# A nanobody against a Halioxenophilus thioesterase domain

The surface this nanobody covers is a stretch of beta strands, with helices and loops around its edges, on a thioesterase domain-containing protein from Halioxenophilus aromaticivorans. It mixes acidic side chains, hydrophobic patches and exposed backbone. All the structures and outcomes described here come from computer predictions, and none from experiments.

The target sequence: MVVGVVEDWFSEALNWSFQEMHLEHKLGVPTVSIECQFQSACRIGDTIDFSLTLAHLGNSSCTVHIVAQCQDRPVFDTKNILVLTELSAEALVSRPFPESYREKMKPYLEG

The starting nanobody: DVQLQASGGGSVQAGGSLRLSCVASQNIERFYNMGWYRQVPGSQRERVALIRLGRPEYAGSVEGRFTISRDNAKNSIYLQMNNLKPEDSAVYYCRADRREAYWGQGTQVTVSS

This is the structural model for those sequences.
Amino acid sequence: MVVGVVEDWFSEALNWSFQEMHLEHKLGVPTVSIECQFQSACRIGDTIDFSLTLAHLGNSSCTVHIVAQCQDRPVFDTKNILVLTELSAEALVSRPFPESYREKMKPYLEG
Amino acid sequence: DVQLQASGGGSVQAGGSLRLSCVASQNIERFYNMGWYRQVPGSQRERVALIRLGRPEYAGSVEGRFTISRDNAKNSIYLQMNNLKPEDSAVYYCRADRREAYWGQGTQVTVSS
């Protein structure tokens, strides 16, 4: 669920699909850290409402804050740190977010 | 911090149309999604329509009859409701999701037979 929310956000909000990122740019956005609080369980068939914001936007990294609620009951709260990296490197090699995509990320910043 | 103002409710006869508006106090591009919910007294609020990252989604009971839209320049979303039925009568609320959920005040829609 959270991975799908992040993937949809890159595709729809940034116009930068993971396929394009991988194939044309040779980059990826691996998650390097996760903080998660599970607050309650979802039942099959429940409607889940997600929110997505950025708790932090760095040069090569961002912290995606995803909150899930079921009928206003909190389900989980996550903060995922993503780093834009080169796919061909054996070690983690970060790259700065291109300016055009960075501008599309800024509206989601918290505060 | 975020204020949502819903309007456009009223009374119509079955088969009629109404258009609901929801104006936000902030740039709506900042919201992951916005949408419309409705509530009949004694029941839980139900999702009617949602626009998430530009994609509309609808409850099955309203699909084909209702259209949600967004106007970023006016910080607004709309719900065009066509071919209204008595079972569409409810208080309609707009909702926006960012770090937390924000709700507008309700606007009453009443559809008479």
């Amino acid at each position: 669920m959270v991975v799908g929310v992040v993937e949809d956000w890159f595709s729809e909000a940034l116009n930068w699909s993971f396929q394009e990122m991988h194939l044309e740019h040779k980059l990826g956005v691996p998650t390097v850290s996760i903080e998660c609080q599970f607050q309650s369980a979802c039942r099959i068939g429940d409607t889940i409402d997600f929110s997505l914001t950025l708790a932090h936007l760095g040069n090569s990294s961002c912290t995606v804050h995803i909150v899930a609620q079921c009928q206003d009951r909190p389900v989980f709260d996550t903060k995922n740190i993503l780093v834009l990296t080169e796919l061909s490197a054996e070690a983690l090699v970060s790259r700065p977010f291109p300016e055009s995509y960075r501008e599309k990320m800024k509206p989601y910043l918290e505060g | 911090d975020v204020q949502l103002q819903a309007s456009g409710g009223g009374s119509v006869q079955a088969g009629g149309s109404l258009r609901l508006s929801c104006v936000a106090s902030q740039n709506i591009e900042r919201f992951y999604n916005m949408g419309w919910y409705r509530q009949v007294p004694g029941s839980q609020r139900e999702r009617v329509a949602l626009i998430r990252l530009g994609r509309p989604e609808y409850a099955g009971s309203v699909e084909g009859r209702f259209t949600i839209s967004r106007d970023n320049a006016k910080n607004s979303i709309y719900l065009q409701m066509n071919n209204l039925k008595p079972e569409d009568s409810a208080v309609y609320y707009c909702r926006a999701d960012r770090r937390e959920a924000y709700w507008g005040q309700g606007t009453q829609v009443t559809v008479s037979s």

Residues are numbered sequentially along each chain, without an antibody numbering scheme. At the start, the nanobody's CDR1 loop lies against the target's Val5, Phe50 to Leu52, and Pro107, while CDR2 meets the helix carrying Trp9 and Glu12. CDR3 runs across the strands toward Glu110, and framework residues contact Asp49 and Asp72. Each mutant is made from the best design so far, called the parent sequence, and is compared with it.

1. What happens with leucine in place of Asn33, in the nanobody's CDR1? Predicted affinity falls sharply, and the parent sequence stays. Asn33 only grazes the target's Phe50, yet the leucine mutant cannot be placed on the target with confidence. Leucine is similar in size, but its side chain cannot form hydrogen bonds, so the position may need a polar group. The light original contact does not account for so large a loss.

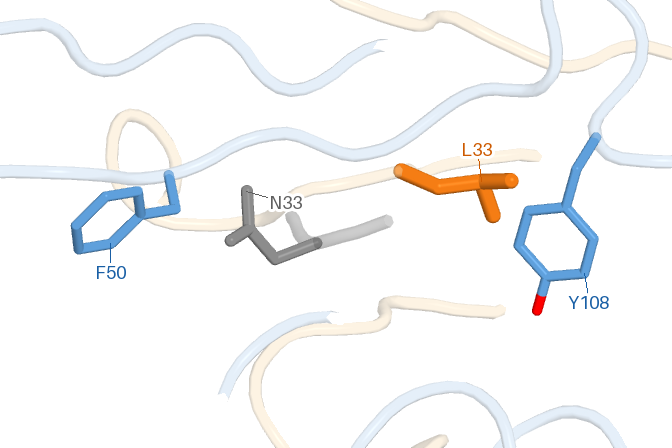
Leucine in place of Asn33 near target Phe50 and Tyr108, with the old side chain in gray, the new one in orange and target residues in blue. Throughout, dashed lines are the polar contacts of just the one model drawn; only those that persist from model to model count as bonds in the text.

2. How does asparagine fare in place of Leu53, in CDR2? The predicted effect is probably negative, and the change is not kept. Leucine rests against Trp9 and Glu12 on the target helix, whereas asparagine lies against Glu12 and Ala13. Elsewhere, the nanobody's Arg99 loses touch with the target's His65. A polar amide may be a poorer neighbor for the tryptophan ring, though the loss itself is uncertain.

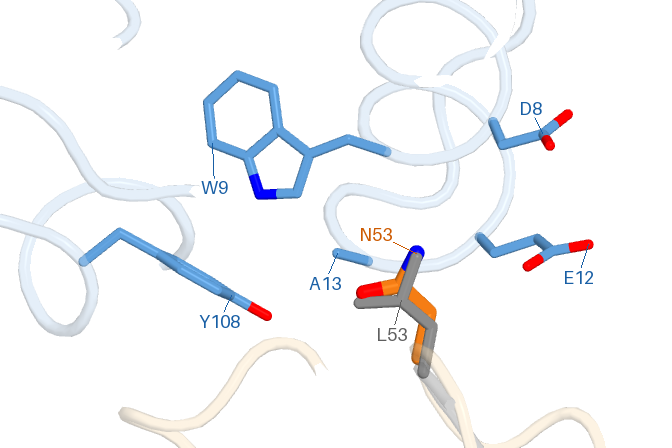
Asparagine in place of Leu53, with target Asp8, Trp9, Glu12, Ala13 and Tyr108.

3. What does arginine do in place of Glu100, in CDR3? Predicted affinity rises, and this mutant becomes the parent sequence. The glutamate has no lasting contact with the target, and the arginine merely brushes Gln69, so direct contacts explain little. Charge is a plausible reason. CDR3 faces a surface bearing Asp49, Asp72 and Glu110, and trading a negative side chain for a positive one could help even at a distance.

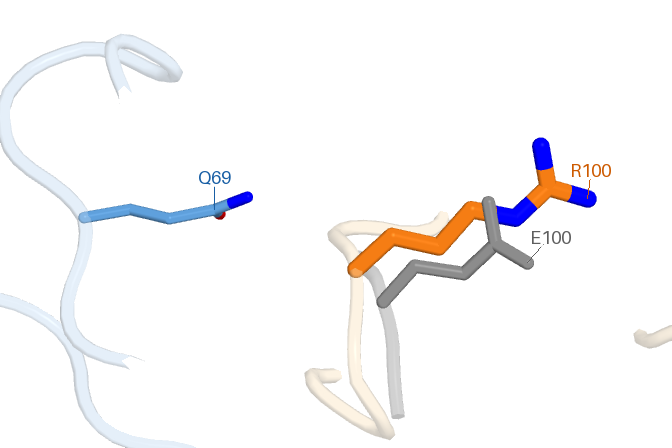
Arginine in place of Glu100, with target Gln69.

4. What about phenylalanine in place of Asp97, also in CDR3? Predicted affinity holds about level, so the aspartate stays. Asp97 lies against the target's Ser51, close to the like charge of Asp49. Phenylalanine removes that pairing and spreads over Asp49, Phe50, Ser51, Val67 and Gln69, while the nanobody's Asn33 gains a hydrogen bond to the backbone of Phe50. However, its Arg95 no longer packs against Asp49, and its Arg98 loses a hydrogen bond to the backbone of Pro107. The gains and losses may simply cancel.

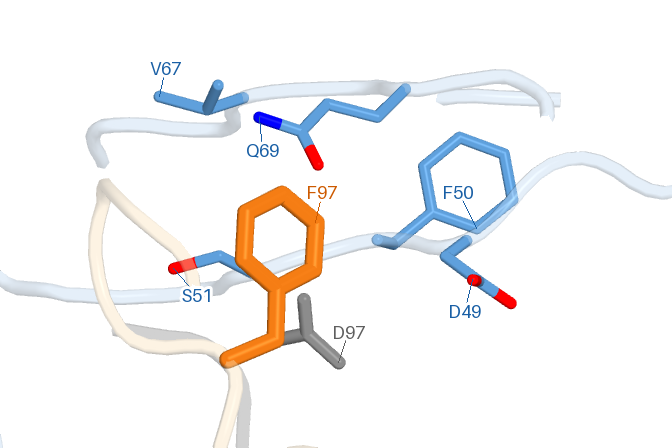
Phenylalanine in place of Asp97, with target Asp49, Phe50, Ser51, Val67 and Gln69.

5. What comes of lysine in place of Arg55 in CDR2, together with glutamine in place of Arg100 in CDR3? The predicted effect is negative, and neither change is carried forward. Lysine keeps both the packing and the salt bridge with the target's Glu12, and glutamine skims Gln69 as arginine does. The nanobody's Asn33 even gains a hydrogen bond to the backbone of Phe50, so the contacts leave the decline unexplained. Losing the positive charge at position 100 could matter, but the two changes cannot be separated.

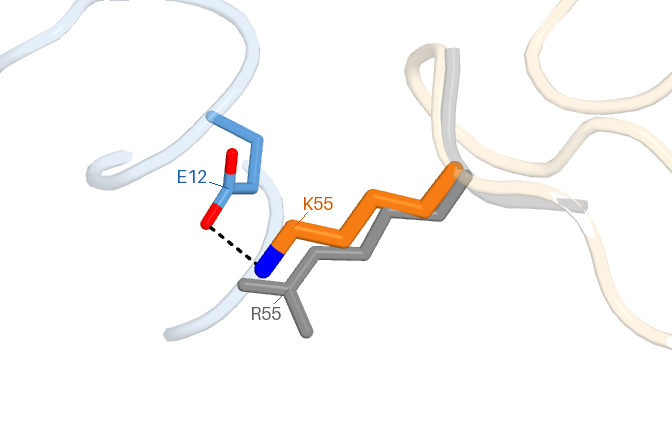
Lysine in place of Arg55, with target Glu12.

6. How does the design respond to serine in place of Glu29, in CDR1? Predicted affinity rises, making this the new parent sequence. Glutamate sits at the fringe of the target's Pro107 and Tyr108. With serine there, the nanobody's backbone forms a hydrogen bond to Tyr108. A smaller side chain may let the loop settle closer, and the change also removes a negative charge from a binder facing an acidic surface.

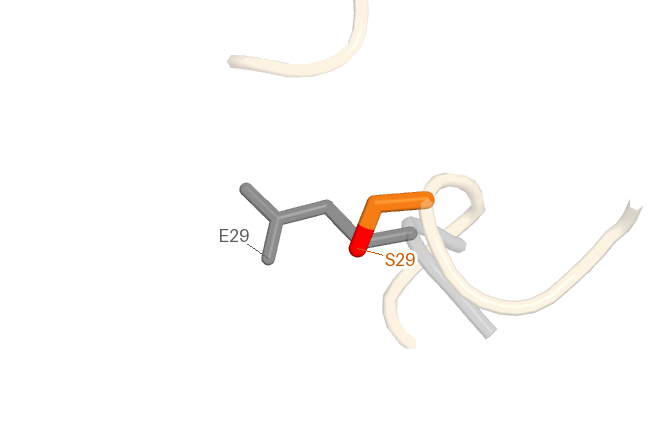
Serine in place of Glu29, with no target residue close enough to be drawn.

7. What follows from phenylalanine in place of Tyr32 in CDR1, combined with glycine in place of Leu53 in CDR2? The predicted effect is positive, and both changes enter the parent sequence. Tyrosine lies against the target's Val5, Phe50 and Leu52. Phenylalanine keeps Leu52 but otherwise sits against the helix, at Asp8, Trp9 and Ala13. Leu53, which in this parent rests on Glu12 and Ala13, gives way to a glycine that hardly reaches Glu12. The neighbors gain contacts too: the nanobody's Arg52 forms a salt bridge with Asp8, its Gly54 backbone bonds to Glu12, and its Asn33 packs against Phe50, although Arg99 leaves the target's His65. Glycine may clear room for the ring and bring CDR2 closer to the helix, but neither change can be credited alone.

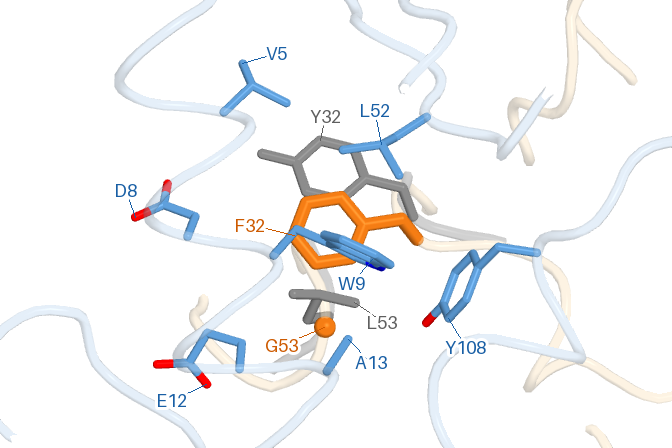
Phenylalanine in place of Tyr32 and glycine in place of Leu53, with target Val5, Asp8, Trp9, Glu12, Ala13, Leu52 and Tyr108.

8. What is the result of aspartate in place of Phe31, in CDR1? Predicted affinity drops steeply, and the change is discarded. Phe31 makes only glancing contact with the target's Tyr108, but with aspartate no reliable binding arrangement emerges. The ring may support the shape of CDR1, or a negative charge may be unwelcome here. The contacts alone do not settle it.

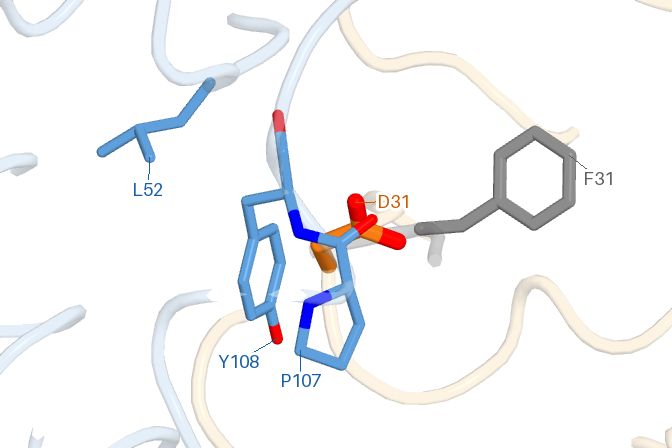
Aspartate in place of Phe31, overlaid on the parent complex, with target Leu52, Pro107 and Tyr108.

9. And lysine in place of Arg98, in CDR3? The predicted effect is strongly negative, so the arginine stays. Arg98 lies against the target's Thr53 and forms hydrogen bonds to the backbone of Pro107 and Leu109. The lysine mutant has no dependable position on the target. Since the charge is preserved, shape and bonding are the likelier issue: arginine's broad, flat tip can bridge separate backbone carbonyls in a way that lysine's amine may not match.

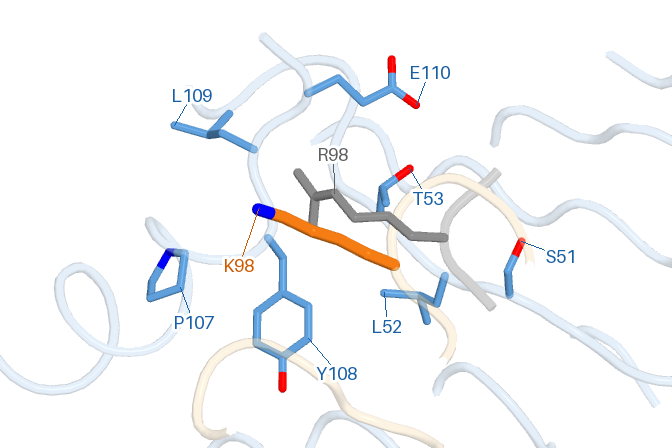
Lysine in place of Arg98, with target Ser51 to Thr53 and Pro107 to Glu110.

10. What does isoleucine bring in place of Ala101, late in CDR3? Predicted affinity falls a long way, and the parent sequence is unchanged. The backbone of Ala101 forms a hydrogen bond to the target's Gln69, which isoleucine replaces with packing. The nanobody's Asn33 gains a bond to the backbone of Phe50, but loses its packing there and the hydrogen bond it makes to Asp49 in the parent. The link from its Gly54 to Glu12 also goes. A bulky, branched side chain may nudge the whole binder out of alignment.

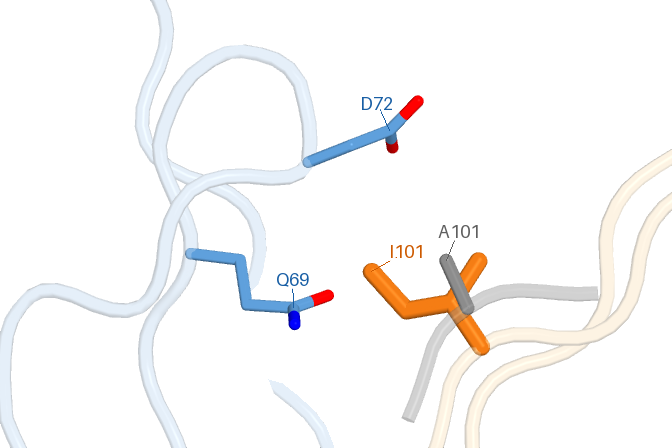
Isoleucine in place of Ala101, with target Gln69 and Asp72.

11. How does histidine do in place of Arg52, in CDR2? The predicted effect is large and negative, and the change is dropped. Arginine forms a salt bridge with the target's Asp8, while histidine, shorter and mostly uncharged, only brushes Ser51. The nanobody shifts on the target, its Asn33 losing the bond to Asp49 and the packing on Phe50, and its Gly54 losing the bond to Glu12. This suggests that the salt bridge helps hold the surrounding loops in position.

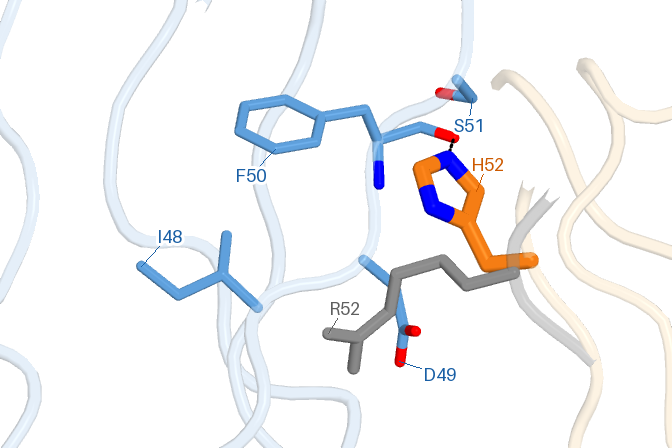
Histidine in place of Arg52, with the parent overlaid on the mutant complex and target Ile48 to Ser51 drawn.

12. What happens with glutamate in place of Gly54 in CDR2 and tyrosine in place of Arg98 in CDR3? Predicted affinity falls, and neither change is kept. Position 54 loses its backbone hydrogen bond to the target's Glu12 and puts a like charge nearby. Tyrosine keeps the packing on Thr53 and the bond to the backbone of Leu109, but not the one to Pro107. The nanobody's Phe32 gains contact with Tyr108, while its Asn33 loses the bond to Asp49 and its Arg55 loses a backbone bond to Glu12. Either change could be responsible, though tyrosine appears to do part of arginine's job.

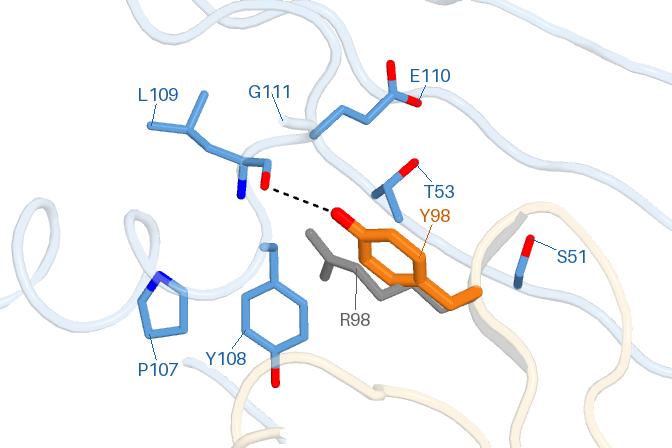
Tyrosine in place of Arg98, with target Ser51, Thr53 and Pro107 to Gly111.

13. What about two changes in CDR1, asparagine in place of Ser29 and valine in place of Phe32? Predicted affinity falls heavily, leaving the parent sequence as it is. In this parent, Ser29 only skirts the target's Pro107 and Tyr108, while Phe32 nestles among Asp8, Trp9, Ala13 and Leu52. The mutant cannot be positioned with confidence. Valine may be too small to fill the ring's space, but the asparagine could also contribute.

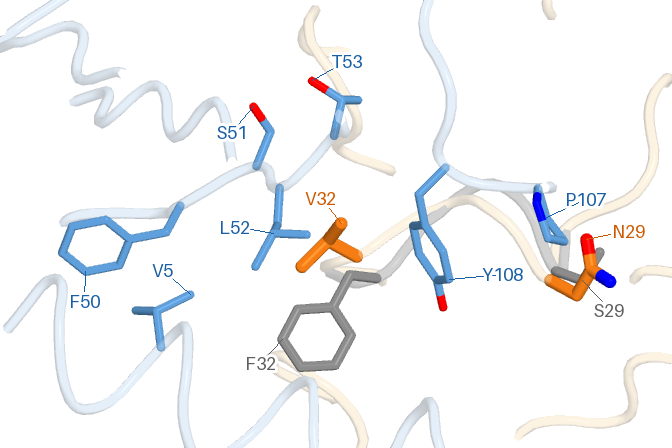
Valine in place of Phe32 and asparagine in place of Ser29, overlaid on the parent complex, with target Val5, Phe50 to Thr53, Pro107 and Tyr108.

14. How does isoleucine fare in place of Arg98, in CDR3? The predicted effect is severely negative, and arginine is retained. No trustworthy arrangement of the complex is found. Isoleucine might pack against the target's Thr53, but its side chain cannot bond to the backbone of Pro107 or Leu109. Taken with the lysine and tyrosine mutants, this suggests a need for a long side chain with a flat, hydrogen-bonding end.

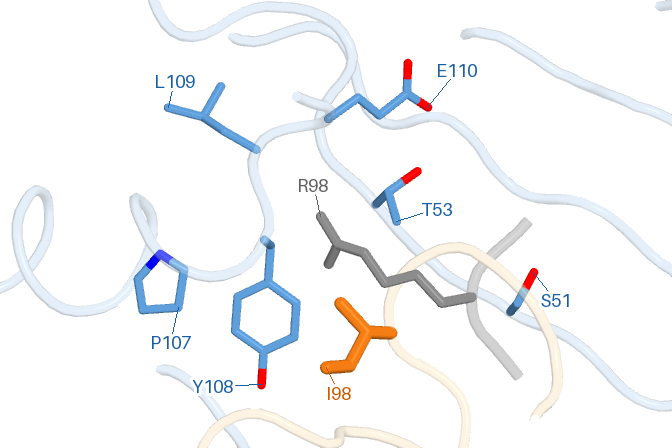
Isoleucine in place of Arg98, with target Ser51, Thr53 and Pro107 to Glu110.

15. What comes of methionine in place of Phe32 in CDR1, along with alanine in place of Arg98 in CDR3? Predicted affinity plunges, and both changes are set aside. Again the nanobody's placement is unresolved. Methionine puts a flexible chain where a rigid ring meets the target's helix and Leu52, and alanine is too short to reach the backbone of Pro107 and Leu109. Other changes at position 98 are very costly on their own, so this mutant says little about methionine.

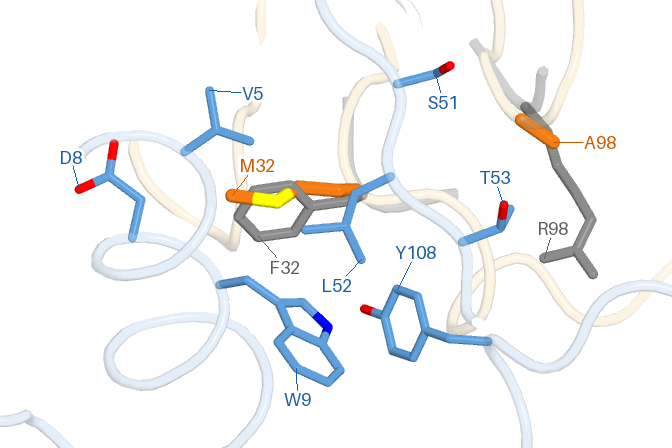
Methionine in place of Phe32 and alanine in place of Arg98, with target Val5, Asp8, Trp9, Ser51 to Thr53 and Tyr108.

16. What does aspartate do in place of Arg99, in CDR3? The predicted effect is strongly negative, and the parent sequence stands. Arg99 lies against the target's Glu110 and forms a salt bridge with it, while its backbone bonds to Ser51. Aspartate holds no steady contact, although the backbone of the nanobody's Arg98 picks up a bond to Ser51. Reversing the charge likely turns attraction to Glu110 into repulsion.

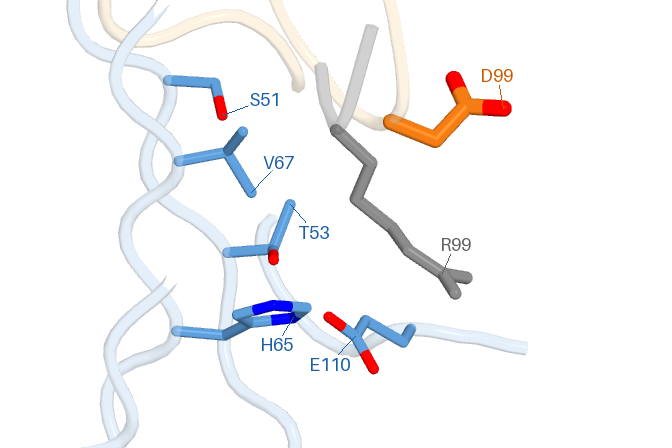
Aspartate in place of Arg99, with target Ser51, Thr53, His65, Val67 and Glu110.

The best design overall is mutant 7, which carries serine in place of Glu29, phenylalanine in place of Tyr32, glycine in place of Leu53 and arginine in place of Glu100. Its predicted affinity is far higher than that of the starting nanobody, and its interface is modelled with confidence.

Its sequence: DVQLQASGGGSVQAGGSLRLSCVASQNISRFFNMGWYRQVPGSQRERVALIRGGRPEYAGSVEGRFTISRDNAKNSIYLQMNNLKPEDSAVYYCRADRRRAYWGQGTQVTVSS

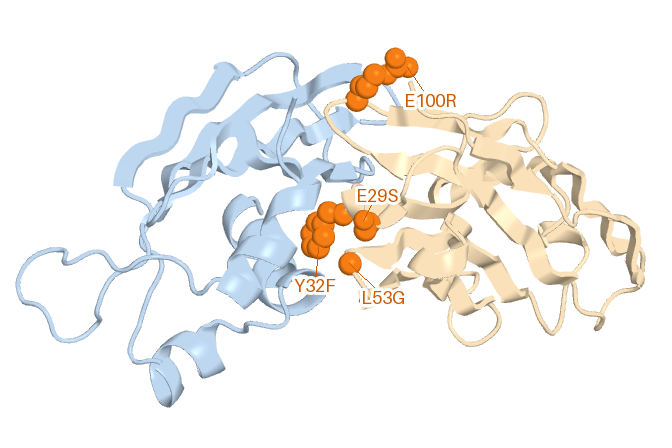
The whole final complex, with the target in pale blue, the nanobody in pale orange and the side chains that differ from the start as orange spheres.

So what does this target want from a binder? Above all, the predictions favor well-placed arginines. The nanobody's Arg52 pairs with the target's Asp8, Arg99 pairs with Glu110, and Arg98 bonds to the backbone of Pro107 and Leu109, a role in which even lysine is a poor substitute. Arg55 engages Asp8 and Glu12, and arginine is preferred to glutamate at position 100. The nanobody's Tyr37, Arg47 and Arg95 hold Asp49, and its Trp103 meets Asp72, though none of these four is varied here.

Around those charges, the predictions favor phenylalanine at nanobody position 32, paired with glycine at 53, to fit against the target's helix and Leu52. They also favor keeping the ring at 31, the polar asparagine at 33, and small residues at 29, 101 and possibly 54. Position 97 accepts either aspartate or phenylalanine. The things to avoid are new acidic side chains facing this surface, extra bulk at 101, and replacements for Arg52, Arg98 or Arg99 that give up their salt bridges or hydrogen bonds.